Interviewer: The starting design is a 91-residue minibinder: SDFTWEEIMDRIVMSENGGEAAAKLSREQLERIREFLQETLERLPGSIAFFERAAKRGHAGPDAQRNLDFLKEMQVKAKAALEIVEALLAQ

Its target is a low-complexity protein from Cyanophyceae, or possibly one domain of it: MKLTLFSVAILLTPMWFAASAQAYSPQDLEQLKQTRACPRCDLSDAPLNQLNLSGANLRGANLTRANLSQSNLTGADLSGANLDVADLRGANLTNATLTGVNLRTANLENADLTFAGFIAANLEGASLRGARLLVTNFRGAKFRLTTMPNGVVTPDRRYW

Folding the sequences together gives this model.
């Protein structure tokens, strides 16, 4: 009776794990690194931390759960991108365009948002703790359960 | 503790009597606000120039234009706020 359960477990496990492991497109990641242009790319779960992505075209990209911590996104165009649950801790977003971006539950702690445009962005559940908001445009942005730079959670902060 | 950009605009520029609201601030608060406004006005022209160029680019242009319009509005307000703060500190 001991051998039957062991045999079934071996046959079913390895192939299914391997099939589910890949999220981002390796080709899209390489394209972004070489050209800084990857609109509508699949970059979900991508390791983009500490990269120089200044001026990058990431319009409409899937960046869900991507690691963008400490990255240089100065002047990047992220409009319409999906950054749900993304890690942006310490990222430089100075002059970035994030119109209509999905930042639900994203971590922007200590990010520099100076002069960035978050028009109509979704910041529900996001953390801005310690973020720099020098003339940051939040017109039409949605705040709900959002942690503000001083650490206070507020649903009703409006900037327009 | 420190004033955010939004709080500075609300207390000094957006109020019906911005000079009256600013006059209730301590000298230390006014000095911090002056530094904040000076940094903004030093850096903002570069950002405006960046978005002016970006506004002329294809599909991305309209998004850049909306942020450009905001930054130009804030530049006007920051200049007005700095005049008020400097006048109060000169007393």
């Amino acid at each position: 009776m001991k051998l039957t359960l062991f045999s079934v477990a071996i046959l079913l496990t390895p192939m299914w794990f391997a099939a589910s492991a890949q999220a981002y497109s390796p080709q899209d990641l390489e394209q972004l690194k070489q050209t800084r242009a990857c609109p509508r790319c699949d970059l979900s779960d991508a390791p983009l931390n500490q990269l120089n992505l200044s001026g990058a075209n990431l319009r409409g990209a899937n960046l869900t759960r991507a690691n963008l911590s400490q990255s240089n996104l100065t002047g990047a165009d992220l409009s319409g991108a999906n950054l749900d649950v993304a890690d942006l801790r310490g990222a430089n977003l100075t002059n970035a365009t994030l119109t209509g971006v999905n930042l639900r539950t994203a971590n922007l702690e200590n990010a520099d948002l100076t002069f960035a445009g978050f028009i109509a962005a979704n910041l529900e559940g996001a953390s801005l703790r310690g973020a720099r908001l020098l003339v940051t445009n939040f017109r039409g942005a949605k705040f709900r359960l959002t942690t503000m730079p001083n650490g206070v959670v507020t649903p009703d902060r409006r900037y327009w | 503790s420190d004033f955010t950009w939004e709080e500075i605009m609300d207390r000094i520029v957006m109020s019906e009597n911005g000079g009256e609201a600013a006059a209730k601030l301590s000298r230390e608060q006014l000095e911090r606000i002056r530094e904040f406004l000076q940094e903004t006005l030093e850096r903002l022209p570069g950002s405006i120039a960046f978005f002016e160029r970006a506004a002329k680019r294809g599909h991305a242009g309209p998004d850049a234009q909306r942020n450009l319009d905001f930054l130009k509005e804030m530049q006007v307000k920051a200049k007005a706020a700095l005049e008020i703060v400097e006048a109060l500190l000169a007393q």

How does the binder sit?

Designer: Mainly on two helices. Helix 3 lies across the target's Asn95, Phe115, Arg132 and Leu134, while helix 4 reaches from target Arg59 to Val135 and Arg139. These structures, and all the binding outcomes, are computer predictions rather than measurements.

Interviewer: Following p.Glu6Pro, how does binding compare with the start?

Designer: It is predicted to be worse. Glutamate rests against target Tyr159, whereas proline meets Trp160. Proline lacks a backbone amide hydrogen and may unsettle helix 1.

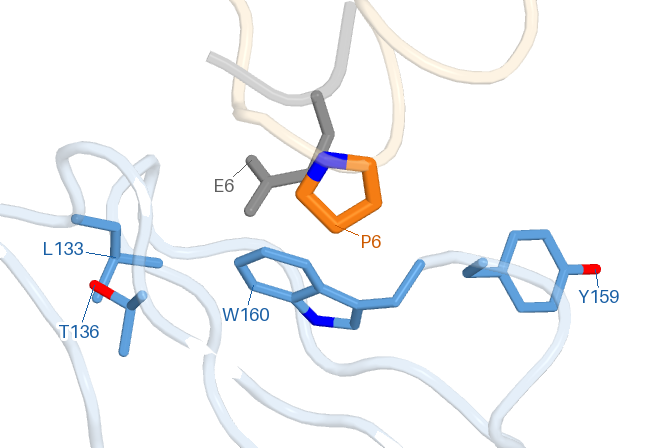
The p.Glu6Pro site, with the old side chain gray, the new one orange, and target Leu133, Thr136, Tyr159 and Trp160 blue. Throughout, dashed lines are the polar contacts of just the one model drawn; the discussion ignores those that don't recur across predictions.

Interviewer: Is the p.Phe36Leu mutant a weaker or stronger partner?

Designer: Stronger, the predictions suggest, so it becomes the incumbent, the design that further mutations build on. Both side chains reach from helix 3 to target Leu134. Leucine may fit more comfortably, but the contacts alone don't explain the gain.

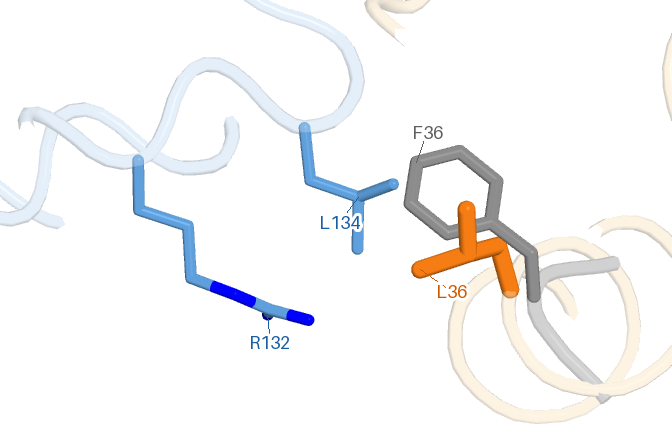
The p.Phe36Leu mutation beside target Arg132 and Leu134.

Interviewer: Would p.Glu39Arg bind more weakly or more strongly than the incumbent?

Designer: Far more weakly, by prediction. Glu39 forms a salt bridge with target Arg132 and touches Leu134, while the mutant cannot be placed reliably. Reversing the charge probably turns attraction into repulsion, with the binder's Arg43 already close by.

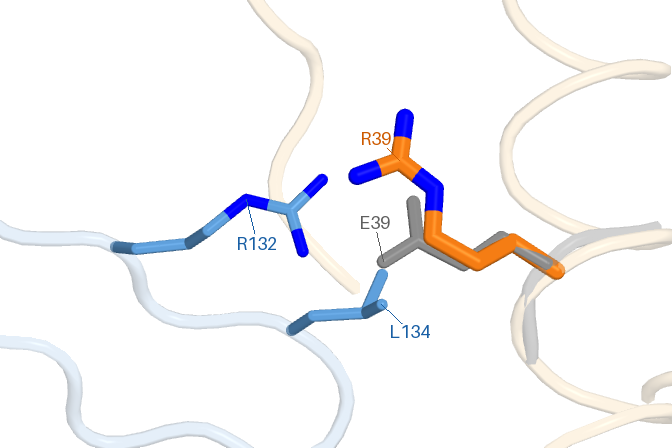
The p.Glu39Arg mutant overlaid on the earlier pose, with target Arg132 and Leu134.

Interviewer: How does p.Glu39Val compare?

Designer: Its computed binding is also far worse, with no dependable arrangement on the target. Valine is neutral, so repulsion from a new charge cannot explain both results. Losing the carboxylate that pairs with target Arg132 is the likelier shared cause.

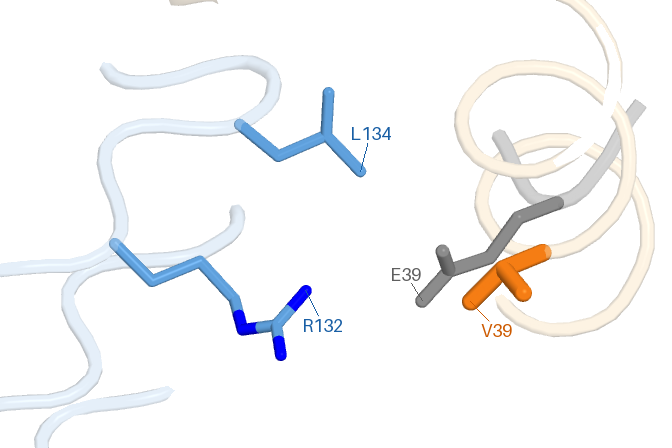
The p.Glu39Val mutation near target Arg132 and Leu134.

Interviewer: Do p.Asp63Glu and p.Phe70Ile together make a weaker or stronger partner?

Designer: A much weaker one, as modelled. On helix 4, Asp63 pairs with target Arg59 and touches Thr99, while Phe70 covers target Val135, Thr136, Asn137 and Arg139. The mutant's placement is uncertain. A longer acid might misalign the salt bridge, and isoleucine lacks the ring's breadth, but the effects can't be separated.

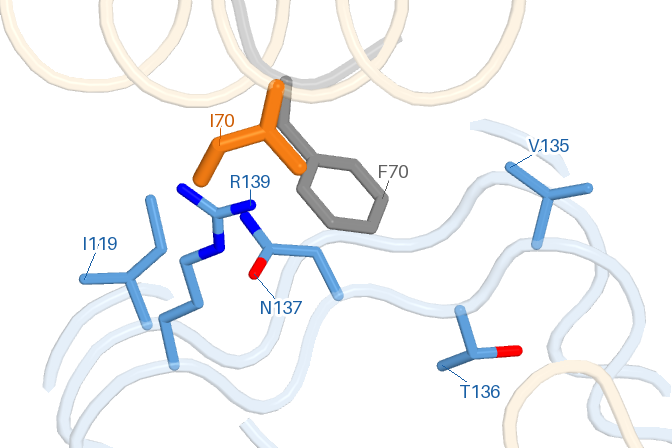
The p.Phe70Ile mutation among target Ile119, Val135, Thr136, Asn137 and Arg139.

Interviewer: Would p.Phe51Leu weaken or strengthen binding?

Designer: It is expected to weaken it greatly. Leucine on helix 3 still meets target Asn95, as phenylalanine does. However, binder Phe50 loses Asn95, Asp63 loses its salt bridge to target Arg59, and Asn67 its hydrogen bond to target Asn137. New contacts with target Ser79 and Thr97 suggest that the binder shifts.

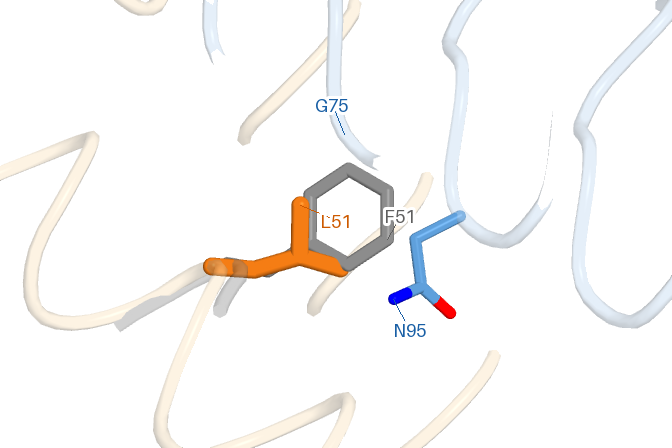
The p.Phe51Leu site with target Gly75 and Asn95, the old binder overlaid on the new pose.

Interviewer: After p.Ser47Gln, how does the binder compare with the incumbent?

Designer: Predicted binding is far worse. Ser47, on helix 3, hydrogen-bonds to target Asn95 and sits against Phe115, but the mutant finds no convincing seat. Glutamine is polar too, so its extra length is the probable difficulty.

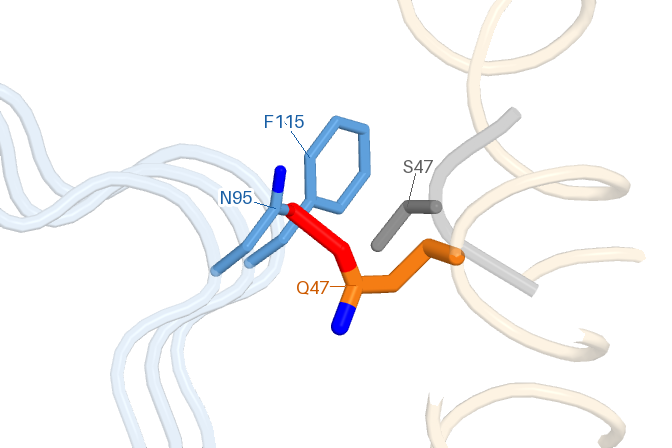
The p.Ser47Gln mutation with target Asn95 and Phe115.

Interviewer: Is p.Phe51Ile a weaker or stronger partner?

Designer: Much weaker, the model indicates. Isoleucine only grazes target Asn95. As with leucine, binder Phe50 loses that residue and Asp63 loses its salt bridge. The flat ring at 51 seems to offer support that branched side chains don't.

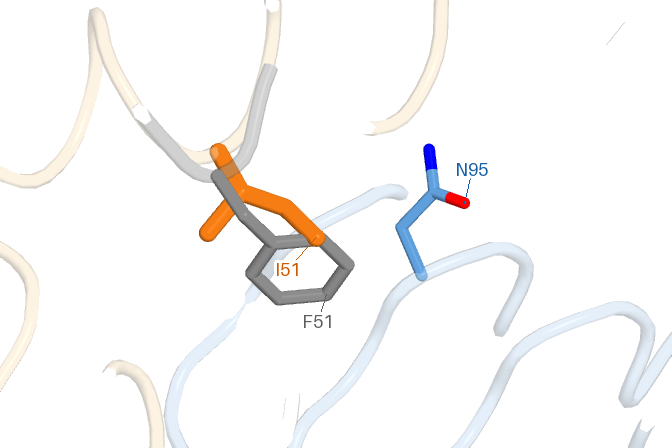
The p.Phe51Ile site with target Asn95, the old binder overlaid on the new pose.

Interviewer: Would p.His59Pro with p.Ala60Gly bind more weakly or more strongly?

Designer: More strongly, by prediction, and both join Leu36 in the incumbent. Beforehand, the binder's loop residue His59 has no lasting target contact, and Ala60 on helix 4 leans on target Arg59. Afterwards both positions brush that arginine, and Gly60 also skims target Asp77. Such light contacts explain little; perhaps the pair reshapes the turn into the helix.

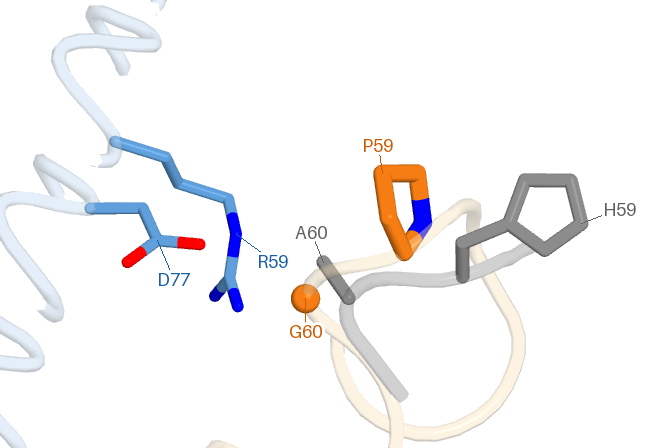
The p.His59Pro and p.Ala60Gly mutations near target Arg59 and Asp77.

Interviewer: How does binding compare following p.Asn67Gln?

Designer: It is computed to be comparable, so Asn67 stays. Both amides hydrogen-bond from helix 4 to target Asn137 and the Phe115 backbone. Glutamine trades contact with target Gly117 for a bond to the Ala116 backbone, and binder Thr4 and Thr40 gain contacts, without a clear net benefit.

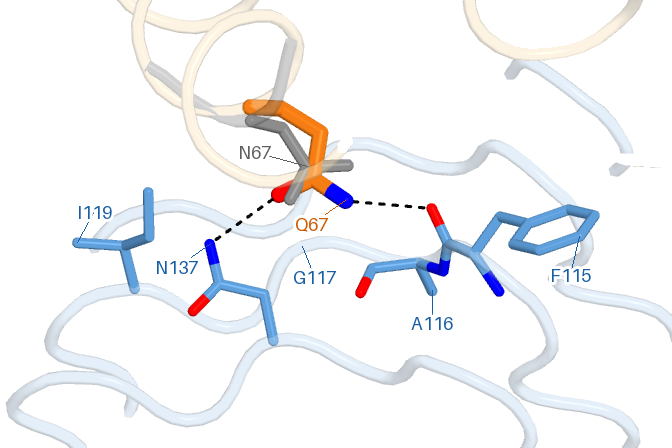
The p.Asn67Gln mutation among target Phe115, Ala116, Gly117, Ile119 and Asn137.

Interviewer: Does p.Leu44Tyr make a weaker or stronger partner?

Designer: Weaker, as modelled. Tyrosine keeps leucine's contact with target Phe115 and adds Val135, while target Leu134 exchanges binder Glu39 for Thr40. The bulkier, more polar ring may disturb how helix 3 settles.

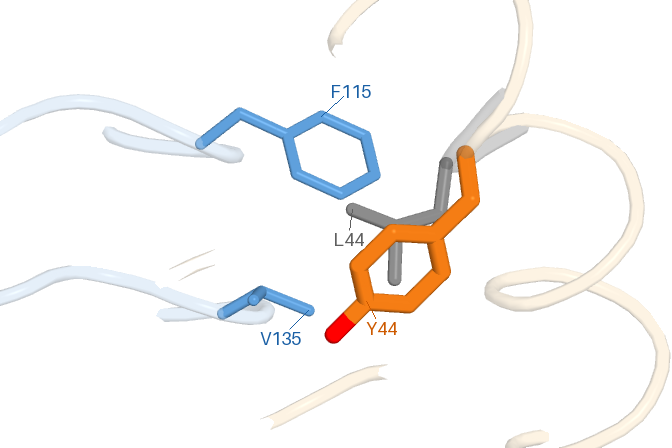
The p.Leu44Tyr mutation beside target Phe115 and Val135.

Interviewer: Would p.Phe51Asn plus p.Phe70Asp weaken or strengthen binding?

Designer: The prediction is a large weakening. Asn51 scarcely reaches target Asn95. Asp70 gains a salt bridge to target Arg139 and a hydrogen bond to Asn137, but gives up Val135 and Thr136. Despite some new contacts elsewhere, binder Asn67 and Leu71 lose their links to target Phe115. Polar bonds apparently don't replace the two rings, though neither mutation can be singled out.

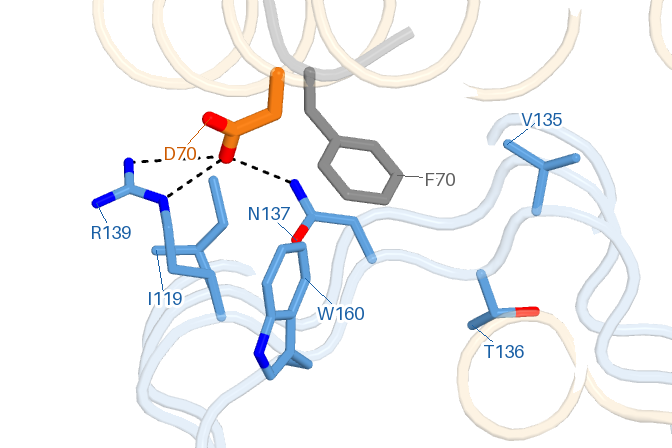
The p.Phe70Asp mutation with target residues including Val135, Thr136, Asn137 and Arg139.

Interviewer: How does p.Phe51Val compare with the incumbent?

Designer: It is predicted to bind worse. Valine loses target Asn95 and finds no steady substitute. It is probably too short, which again fits a preference for phenylalanine's reach and shape.

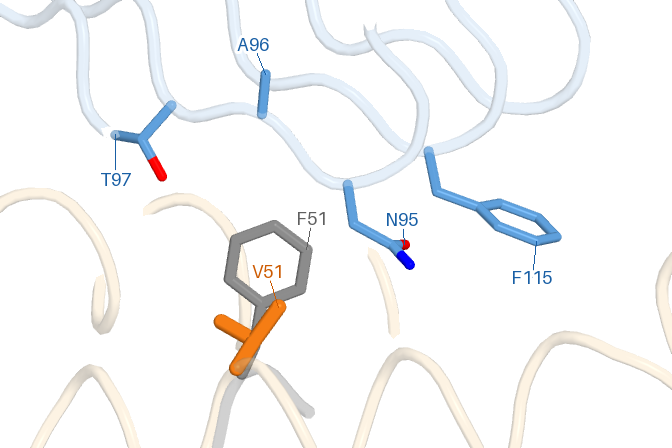
The p.Phe51Val mutation near target Asn95, Ala96, Thr97 and Phe115.

Interviewer: Is the mutant with p.Ser47Ala and p.Phe70Tyr a weaker or stronger partner?

Designer: Apparently neither, in the model, so the incumbent stands. Ala47 loses the hydrogen bond to target Asn95 but keeps Phe115. Tyr70 retains target Val135, Asn137 and Arg139, dropping Thr136. Smallness at 47 and a ring at 70 may be what matters, although opposing effects could cancel.

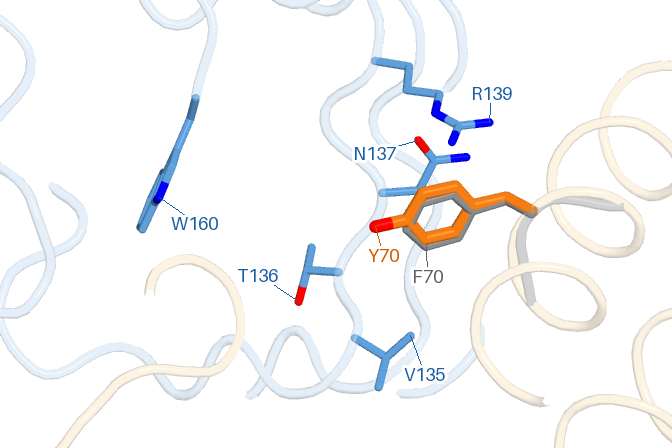
The p.Phe70Tyr mutation among target Val135, Thr136, Asn137, Arg139 and Trp160.

Interviewer: Would p.Thr40Phe with p.Phe50Ser bind more weakly or more strongly?

Designer: More weakly, by computation. On helix 3, Phe40 presses against target Phe115 and Val135, which threonine only skims. Meanwhile Phe50's packing against target Gly75 and Asn95 dwindles to serine's faint touch on Asn95. That loss may outweigh the gain, or Phe40 may itself crowd the interface.

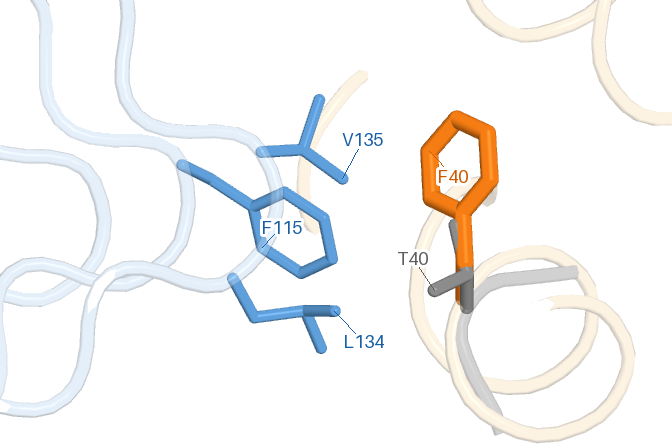
The p.Thr40Phe mutation beside target Phe115, Leu134 and Val135.

Interviewer: Following p.Met74Tyr, how does binding compare?

Designer: It is predicted to be better, and the mutation is kept. Both side chains reach from helix 4 to target Val135, so the contact changes lie elsewhere. Binder Asp2 gains a backbone hydrogen bond with target Asn150. Binder Glu6 pairs with target Arg132 and meets Leu134, which binder Glu39 releases. The ring may subtly adjust the seating.

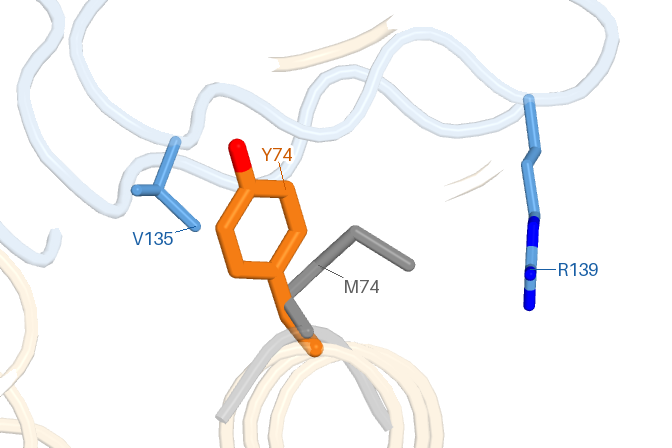
The p.Met74Tyr mutation near target Val135 and Arg139.

Interviewer: Which design ranks highest overall?

Designer: The one carrying p.Phe36Leu, p.His59Pro, p.Ala60Gly and p.Met74Tyr. It is predicted to bind far better than the start, with a confidently modelled interface.

Its sequence is: SDFTWEEIMDRIVMSENGGEAAAKLSREQLERIRELLQETLERLPGSIAFFERAAKRGPGGPDAQRNLDFLKEYQVKAKAALEIVEALLAQ

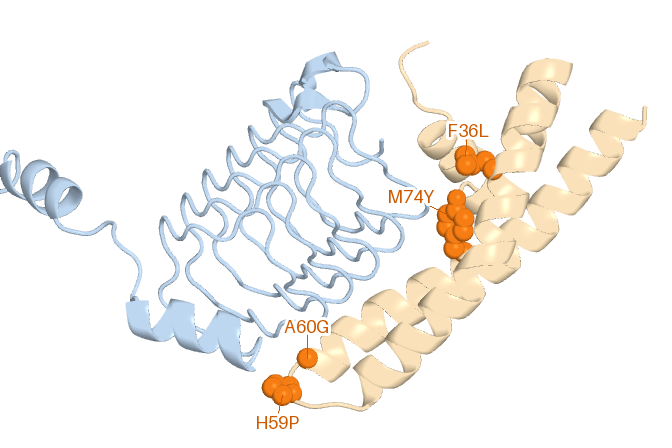
The whole final complex, with the target pale blue, the binder pale orange, and side chains that differ from the start as orange spheres.

Interviewer: What does this target want from a binder?

Designer: The predictions favor acids facing its arginines: binder Glu6 and Glu39 at target Arg132, Asp63 at target Arg59, and Glu73 at target Arg139. The evidence is clearest for Glu39.

They also favor aromatic rings, with binder Phe50 and Phe51 over target Asn95, and Phe70 and Tyr74 by target Val135. Between and beside these, leucine suits binder positions 36 and 44, against target Leu134 and Phe115. On the binder, position 47 seems to need a small side chain, 67 accepts either amide, and proline with glycine suits 59 and 60.

They disfavor proline at 6, removing the acid at 39, tyrosine at 44, glutamine at 47 and aliphatic replacements at 51. Losing the ring at 50 or 70 also looks risky, though that evidence comes only from paired mutations.